Designing a minibinder against a Bacillota integrase catalytic domain

How do you cover a surface that puts aromatic and aliphatic side chains right beside acidic ones? Burying the nonpolar groups is usually favorable, but taking water away from a carboxylate carries a cost. That is the problem at this site on an integrase catalytic domain-containing protein from Bacillota.

Target sequence: MIQKKNDCDDKENILNRNFRTTSINQKWCTDITYISTAKEGWTYLASVMDLHSKKIIGYAYDTSMTAKLAVKAVENACLNAKSTKGIILHSDLGIQYTSQKFEACVKAKQMILSFSRKGNPYDNACIESFHSLLKKEEVNHQKYPDFNTARKAVFEYIESWYNRKRIHSTISYMTPQAAHDAT

Starting binder, 73 residues: SKEEILRLLEELLTAIETGSEDTLEKAQRAARALHSNDPEISEMAMELPMAIAKGEGGQAEMARELIEAVRRQ

Predicted complex (target, then binder):
């Protein structure tokens, strides 16, 4: 059987072995993306995904790309969990996620930070795939006039379509909401 | 104006190359200034502050490509 030498021979990313879950609220990932509006210009969405169900369990949307935005997304995700102790929260090495404010939030929730290694395209792939879908299926088809219009569209995309209606082969053709509720 | 935008982008390139502490702020200003530009250019401009914030490589080359694209307008 393979020991930890797999990463030398297979060039497997360490996160590939760390993505395994047996239930929800074991491993989460988070990232920030940008959305254009006519009035405000660039706006920013921080999302948190449960790696077991693929559900977006929390998000925050703002006109500034800050540590505060990242913290708010995680706080919103935590509202729906009975306990956050021991959850591994994965992110890239972005300044929002390495900030003292973000680390304090994660520590207060008794979560464990995990960071992508530089140059590893696999480390944050699940949340990047979600942001790509959001852009492809909703954002790129719209010219949002302002922040509030975009905010409502993002809410409807995440809660009405992605979580509750979009099926995924990686979770046995279930919706993320159904997969999340099953565990 | 185009000339003001190019000055901002050249200052951004210099900040990237010297590792200035205000590099991210300069990139964000450039992205705002170019937001209403051609969609391809506005996206190119937004990728710079994202790359800088994430510590990704290739920032100077991205800035040079953006400068060239703006000049061709």
């Amino acid at each position: 059987m393979i020991q930890k030498k797999n990463d030398c021979d297979d060039k497997e990313n360490i996160l590939n072995r760390n993505f395994r879950t047996t239930s929800i609220n074991q491993k989460w990932c988070t990232d920030i993306t940008y959305i254009s509006t006519a009035k405000e210009g660039w706006t920013y969405l921080a999302s948190v995904m449960d790696l077991h169900s693929k559900k977006i369990i929390g998000y925050a949307y703002d006109t500034s790309m800050t540590a505060k935005l990242a913290v708010k997304a995680v706080e919103n995700a935590c509202l729906n969990a009975k306990s956050t102790k021991g959850i591994i929260l994965h992110s890239d090495l972005g300044i929002q996620y390495t900030s003292q404010k973000f680390e304090a939030c994660v520590k207060a929730k008794q979560m464990i930070l995990s960071f992508s290694r530089k140059g590893n395209p696999y480390d944050n792939a699940c949340i990047e795939s979600f942001h790509s879908l959001l852009k492809k299926e909703e954002v790129n088809h719209q010219k949002y006039p302002d922040f509030n219009t975009a905010r409502k569209a993002v809410f409807e995309y995440i809660e009405s379509w992605y979580n509750r209606k979009r099926i995924h082969s990686t979770i046995s053709y279930m919706t993320p909401q159904a997969a999340h509720d099953a565990t | 104006s185009k000339e003001e935008i190019l000055r901002l982008l050249e200052e951004l390139l210099t900040a990237i190359e010297t590792g200035s502490e205000d590099t991210l702020e300069k990139a964000q200003r450039a992205a705002r200034a170019l937001h209403s530009n051609d969609p391809e250019i506005s996206e190119m401009a937004m990728e710079l502050p994202m790359a800088i914030a994430k510590g990704e490589g290739g920032q100077a080359e991205m800035a040079r490509e953006l400068i060239e694209a703006v000049r061709r307008q």

All structures and binding outcomes here are computed, not measured. Target residues are always labelled as such, and all others belong to the binder. Each candidate is made from, and compared with, the incumbent, meaning the best design so far.

At the start, helix 2 hydrogen-bonds to target Trp42 through the Ala31 backbone, and to target Ser36 and Thr37 through His35. On helix 3, Glu43, Met46, Glu47 and Met50 gather around target Tyr34, Ala53 pairs backbones with target Ile95, and Lys54 forms salt bridges with target Asp31 and Asp92.

Relative to the starting design, p.Met46Asn + p.Pro49Gln makes a far poorer predicted binder. Met46 rests against target Tyr34, Trp42 and Tyr44, while Pro49 grazes target Met65. The candidate cannot be placed reliably, so it is only an inference that polar amides suit this patch badly.

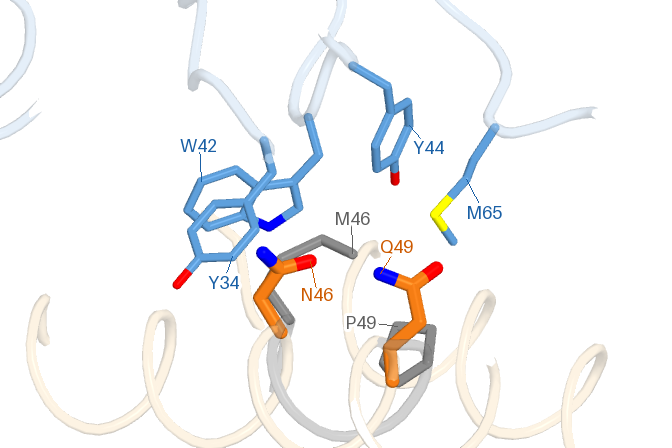
The p.Met46Asn + p.Pro49Gln sites, with old side chains gray, new ones orange, and target Tyr34, Trp42, Tyr44 and Met65 blue. Throughout, dashed lines are the polar contacts of just the one model drawn; a bond that most other predictions lack is treated as absent in the text.

In the model, p.Met46Tyr + p.Glu47Asp + p.Met50Trp appears to compromise binding severely. No dependable pose emerges. All three original residues touch target Tyr34; larger rings may crowd it, and the shorter aspartate may miss the hydrogen bond that Glu47 makes.

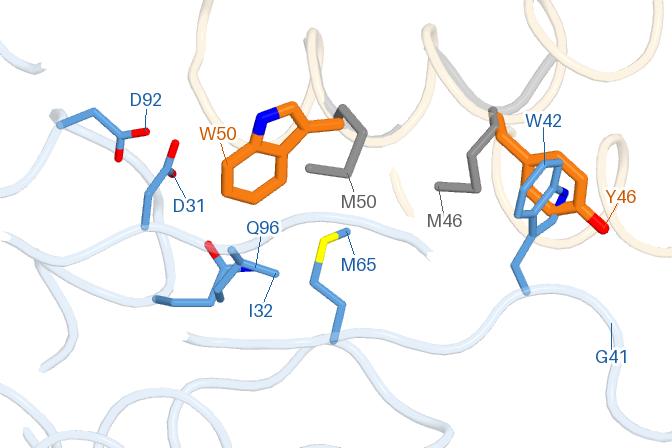
Mutations p.Met50Trp + p.Met46Tyr overlaid on the incumbent's pose, near target Asp31, Ile32, Trp42 and Met65.

What p.Met46Ala + p.Pro49Leu + p.Glu56Arg produces is tighter predicted binding. Ala46 still meets target Tyr34 and Trp42, while Leu49 settles against target Tyr44 and Met65. In the loop, where Glu56 has no lasting contact, Arg56 forms a salt bridge with target Glu128. Met50 also gains target Tyr44, and Lys54 trades its bridge to target Asp92 for a hydrogen bond to the target Ile32 backbone. Packing, charge pairing and removing a helical proline could each help. This candidate becomes the incumbent.

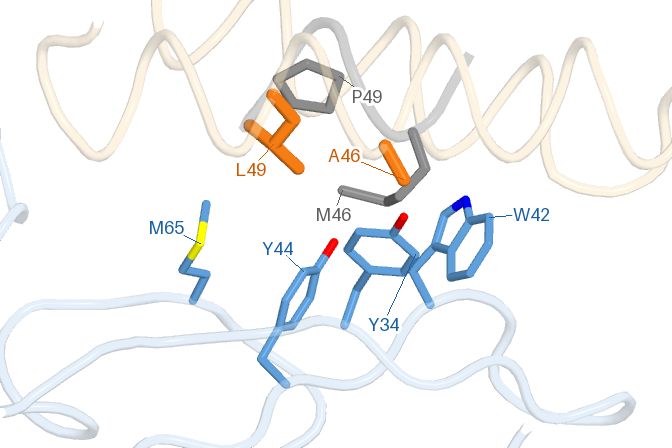
Mutations p.Met46Ala + p.Pro49Leu beside target Tyr34, Trp42, Tyr44 and Met65.

Given p.Glu43Val + p.Lys54Glu, the model expects greatly diminished binding. Valine cannot keep the hydrogen bond to target Tyr34 and hardly reaches the ring. Glu54 replaces a salt bridge with negative charge beside target Asp31 and Asp92, which probably repel it.

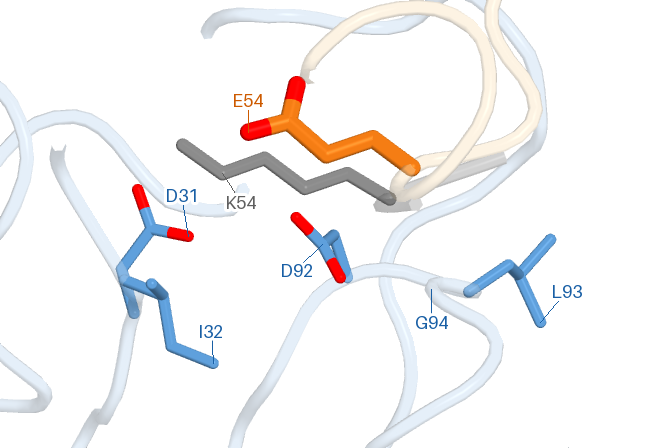
Mutation p.Lys54Glu with target Asp31, Ile32 and Asp92.

Set against the incumbent, p.Ala46Leu + p.Arg56Gly is computed to be worse. Leucine touches the same target rings as alanine, while glycine gives up the bridge to target Glu128. New contacts appear elsewhere, but the hydrogen bonds from Ala31, Glu43 and Glu47 to those rings disappear, suggesting that the binder sits differently.

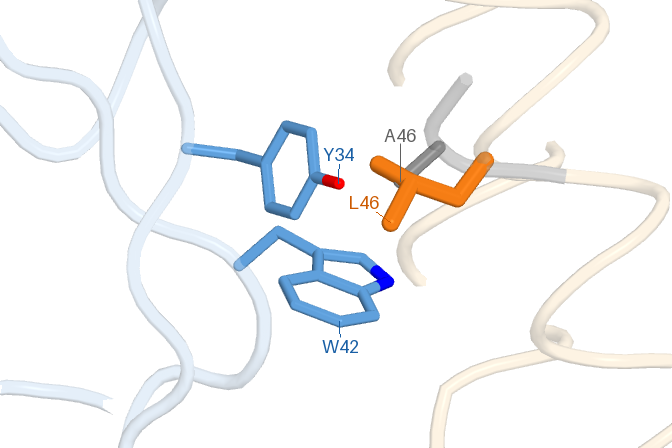
Mutation p.Ala46Leu against target Tyr34 and Trp42.

The pair p.Lys54Gln + p.Arg56Tyr is predicted to be highly detrimental to binding. Its placement is uncertain. Both substitutions remove a positive charge, so lost pairing with target Asp31 and Glu128 is a plausible cause.

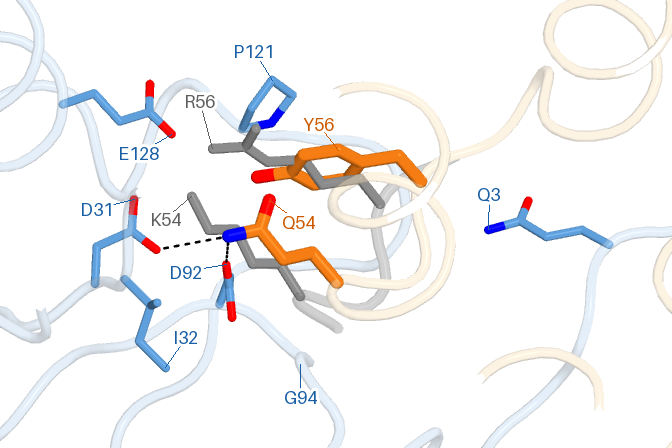
Mutations p.Lys54Gln + p.Arg56Tyr near target Asp31, Asp92 and Glu128.

Compared with the incumbent, p.Ala46Gly + p.Arg56Val makes a much poorer binder in the model. There is no trustworthy pose to inspect. Glycine removes the methyl facing target Tyr34 and Trp42 and may loosen helix 3, while valine has no charge to offer target Glu128.

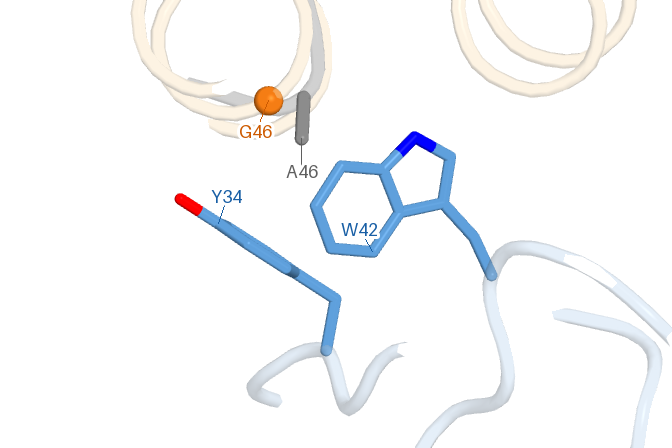
Mutation p.Ala46Gly beside target Tyr34 and Trp42.

By prediction, p.Ala46Asn + p.Leu49Ala + p.Met62Arg appears to harm binding badly. Asn46 keeps the ring contacts and adds a hydrogen bond to target Tyr44, but Ala49 loses that tyrosine and only brushes target Met65. The Ala31 bond to target Trp42 also goes. Position 62, on helix 4, has no stable target contact either way. The new hydrogen bond seemingly cannot cover the losses.

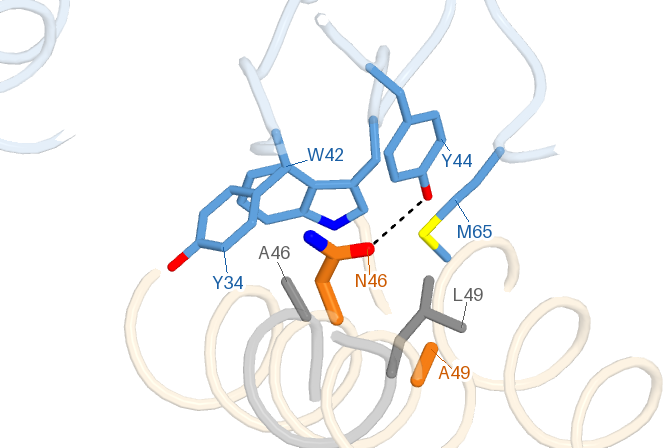
Mutations p.Ala46Asn + p.Leu49Ala with target Tyr34, Trp42, Tyr44 and Met65.

What p.Gln28Tyr + p.Ile52Val yields is stronger modelled binding. On helix 2, Tyr28 retains glutamine's hydrogen bond to the target Met65 backbone and adds packing against that residue. Val52 just grazes target Gln3, where isoleucine has no steady contact. The added packing may explain the gain, though neither mutation is tested alone. Both carry forward.

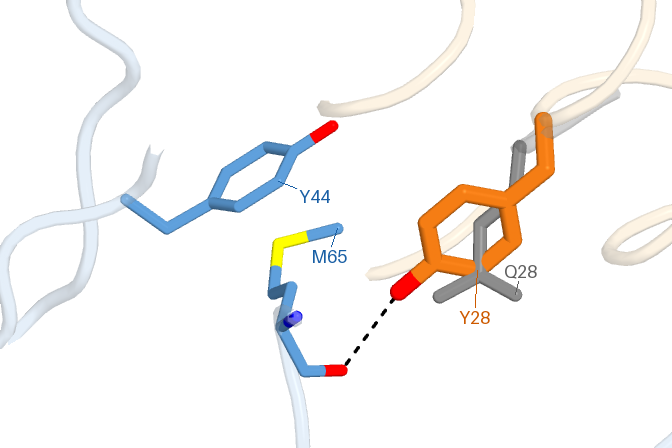
Mutation p.Gln28Tyr near target Tyr44 and Met65.

With p.Leu24Phe + p.Tyr28Gln, the model expects improved binding. Leu24, on helix 2, scarcely reaches target Ile95, whereas phenylalanine lies against both target Met65 and Ile95. The restored Gln28 makes no persistent contact, and Met50 shifts from target Tyr44 to target Ile32. A ring may be more useful at 24 than at 28. This is the new incumbent, with Val52 retained.

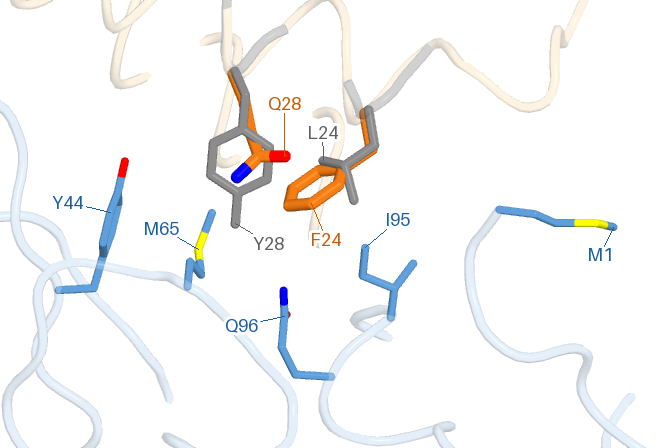
Mutations p.Leu24Phe + p.Tyr28Gln with target Tyr44, Met65, Ile95 and Gln96.

Against that incumbent, p.Glu43Val + p.Met50Ile comes out far worse in the prediction. Val43 loses the hydrogen bond and most contact with target Tyr34. Ile50 keeps target Tyr34 and Met65 but loses target Ile32, perhaps because a branched chain lacks methionine's reach. Lys54 regains its bridge to target Asp92 without rescuing the candidate.

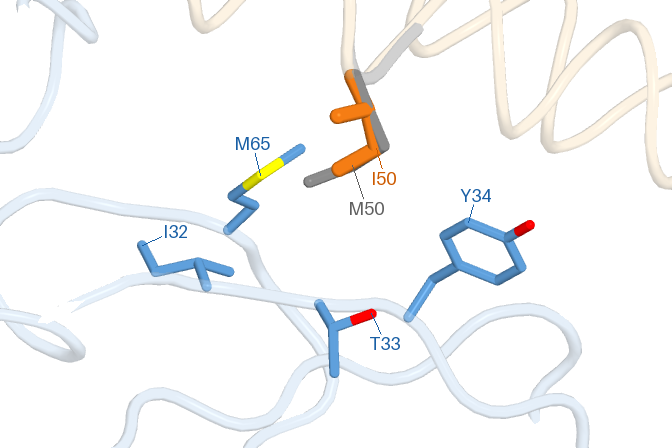
Mutation p.Met50Ile among target Ile32, Thr33, Tyr34 and Met65.

The combination p.Ala31Lys + p.Glu47Asp + p.Leu49Phe is expected to be very damaging to binding. The model finds no convincing placement. Extra bulk beside target Trp42 at position 31, or against target Tyr44 and Met65 at 49, could be responsible, as could a shorter reach from 47 to target Tyr34.

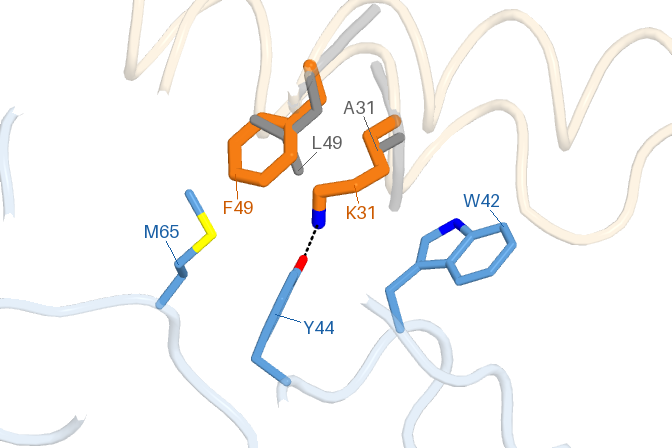
Mutations p.Leu49Phe + p.Ala31Lys beside target Trp42, Tyr44 and Met65.

Relative to the incumbent, p.Ala46Trp + p.Met50Leu makes a far weaker predicted binder. The pose is unresolved. Tryptophan probably overfills alanine's space against target Tyr34 and Trp42, and leucine may not reproduce methionine's fit across target Ile32, Tyr34 and Met65.

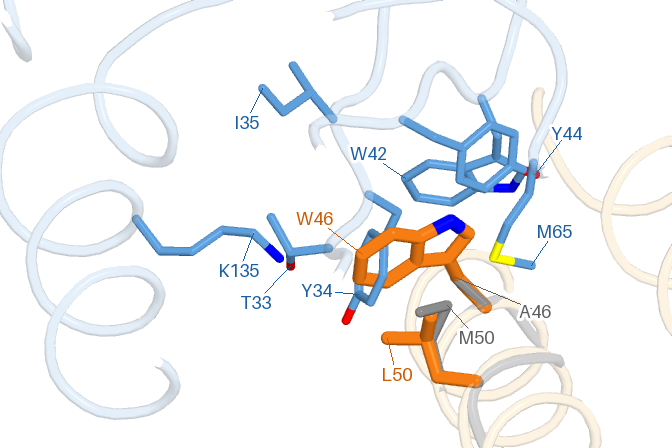
Mutations p.Met50Leu + p.Ala46Trp overlaid on the incumbent's pose, with target Tyr34, Trp42, Tyr44 and Met65.

As modelled, p.Arg32Glu + p.Met50Trp appears to undermine binding sharply. No reliable complex results. Arg32 only skims target Trp42, so crowding at the well-packed position 50 is the likelier cause, although adding negative charge near an acidic site could contribute.

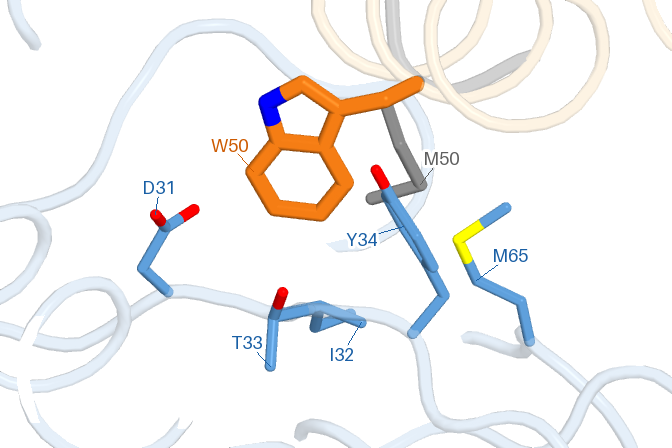
Mutation p.Met50Trp overlaid on the incumbent's pose, near target Asp31, Ile32, Tyr34 and Met65.

What p.Phe24Met + p.Glu43Leu produces is weaker predicted binding. Met24 holds target Ile95 but lets go of target Met65. Leu43 touches target Tyr34 without glutamate's hydrogen bond, and Met50 moves from target Ile32 back to target Tyr44. Either mutation could account for the decline.

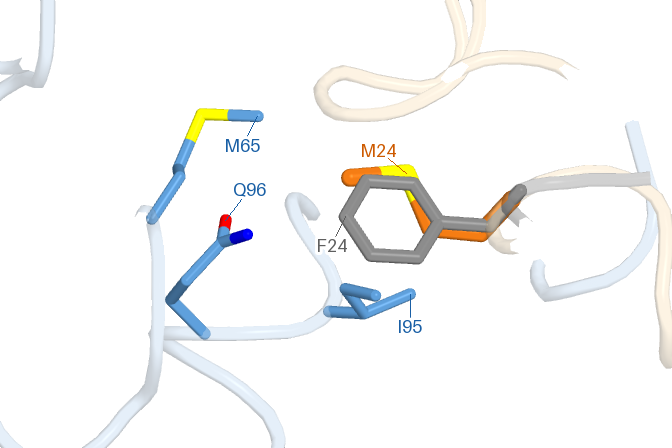
Mutation p.Phe24Met with target Met65, Ile95 and Gln96.

Given p.Ala31Trp + p.Lys54Glu, expected binding is much diminished. The candidate has no well-defined pose. Tryptophan may disrupt the close backbone approach to target Trp42, while glutamate would again confront target Asp31 and Asp92 with like charge.

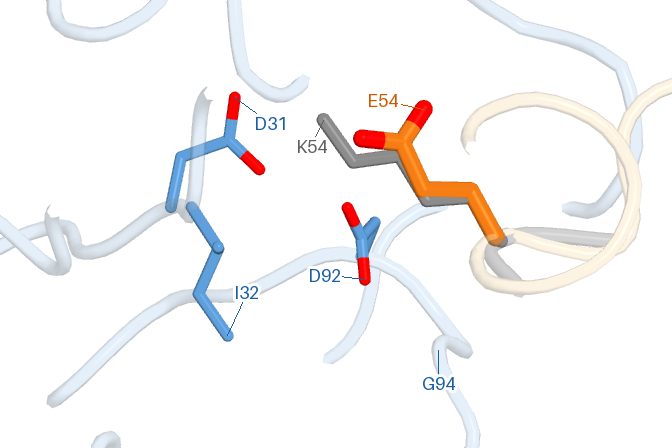
Mutation p.Lys54Glu overlaid on the incumbent's pose, beside target Asp31, Ile32 and Asp92.

The best design overall is the starting binder with p.Leu24Phe + p.Met46Ala + p.Pro49Leu + p.Ile52Val + p.Glu56Arg. It is predicted to bind far better than the start, with a confidently modelled interface.

Final sequence: SKEEILRLLEELLTAIETGSEDTFEKAQRAARALHSNDPEISEMAAELLMAVAKGRGGQAEMARELIEAVRRQ

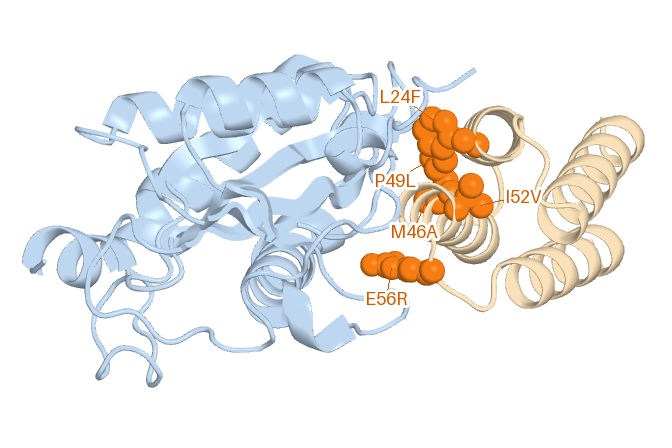
The final complex, with the target pale blue, the binder pale orange and side chains that differ from the start as orange spheres.

For this target, the predictions favor closely fitted nonpolar side chains: Phe24 over target Met65 and Ile95, a small Ala46 against target Tyr34 and Trp42, Leu49 on target Tyr44 and Met65, and a flexible Met50 reaching target Ile32. Around them, they favor Glu43 and Glu47 hydrogen-bonding to target Tyr34, and a positive Lys54 facing target Asp31 and Asp92. Arg56 may help too, although its bridge to target Glu128 is not among the final design's main contacts. Ala31 and Ala53 supply backbone hydrogen bonds and His35 adds polar contacts and packing, but positions 35 and 53 are never varied.

The predictions disfavor candidates with an acidic or neutral residue at 54, large rings at 46 or 50, glycine or asparagine at 46, branched replacements at 50, bulk at 31, nonpolar residues at 43, or a shortened acid at 47. Every candidate combines mutations, so treat each single-position preference as an inference.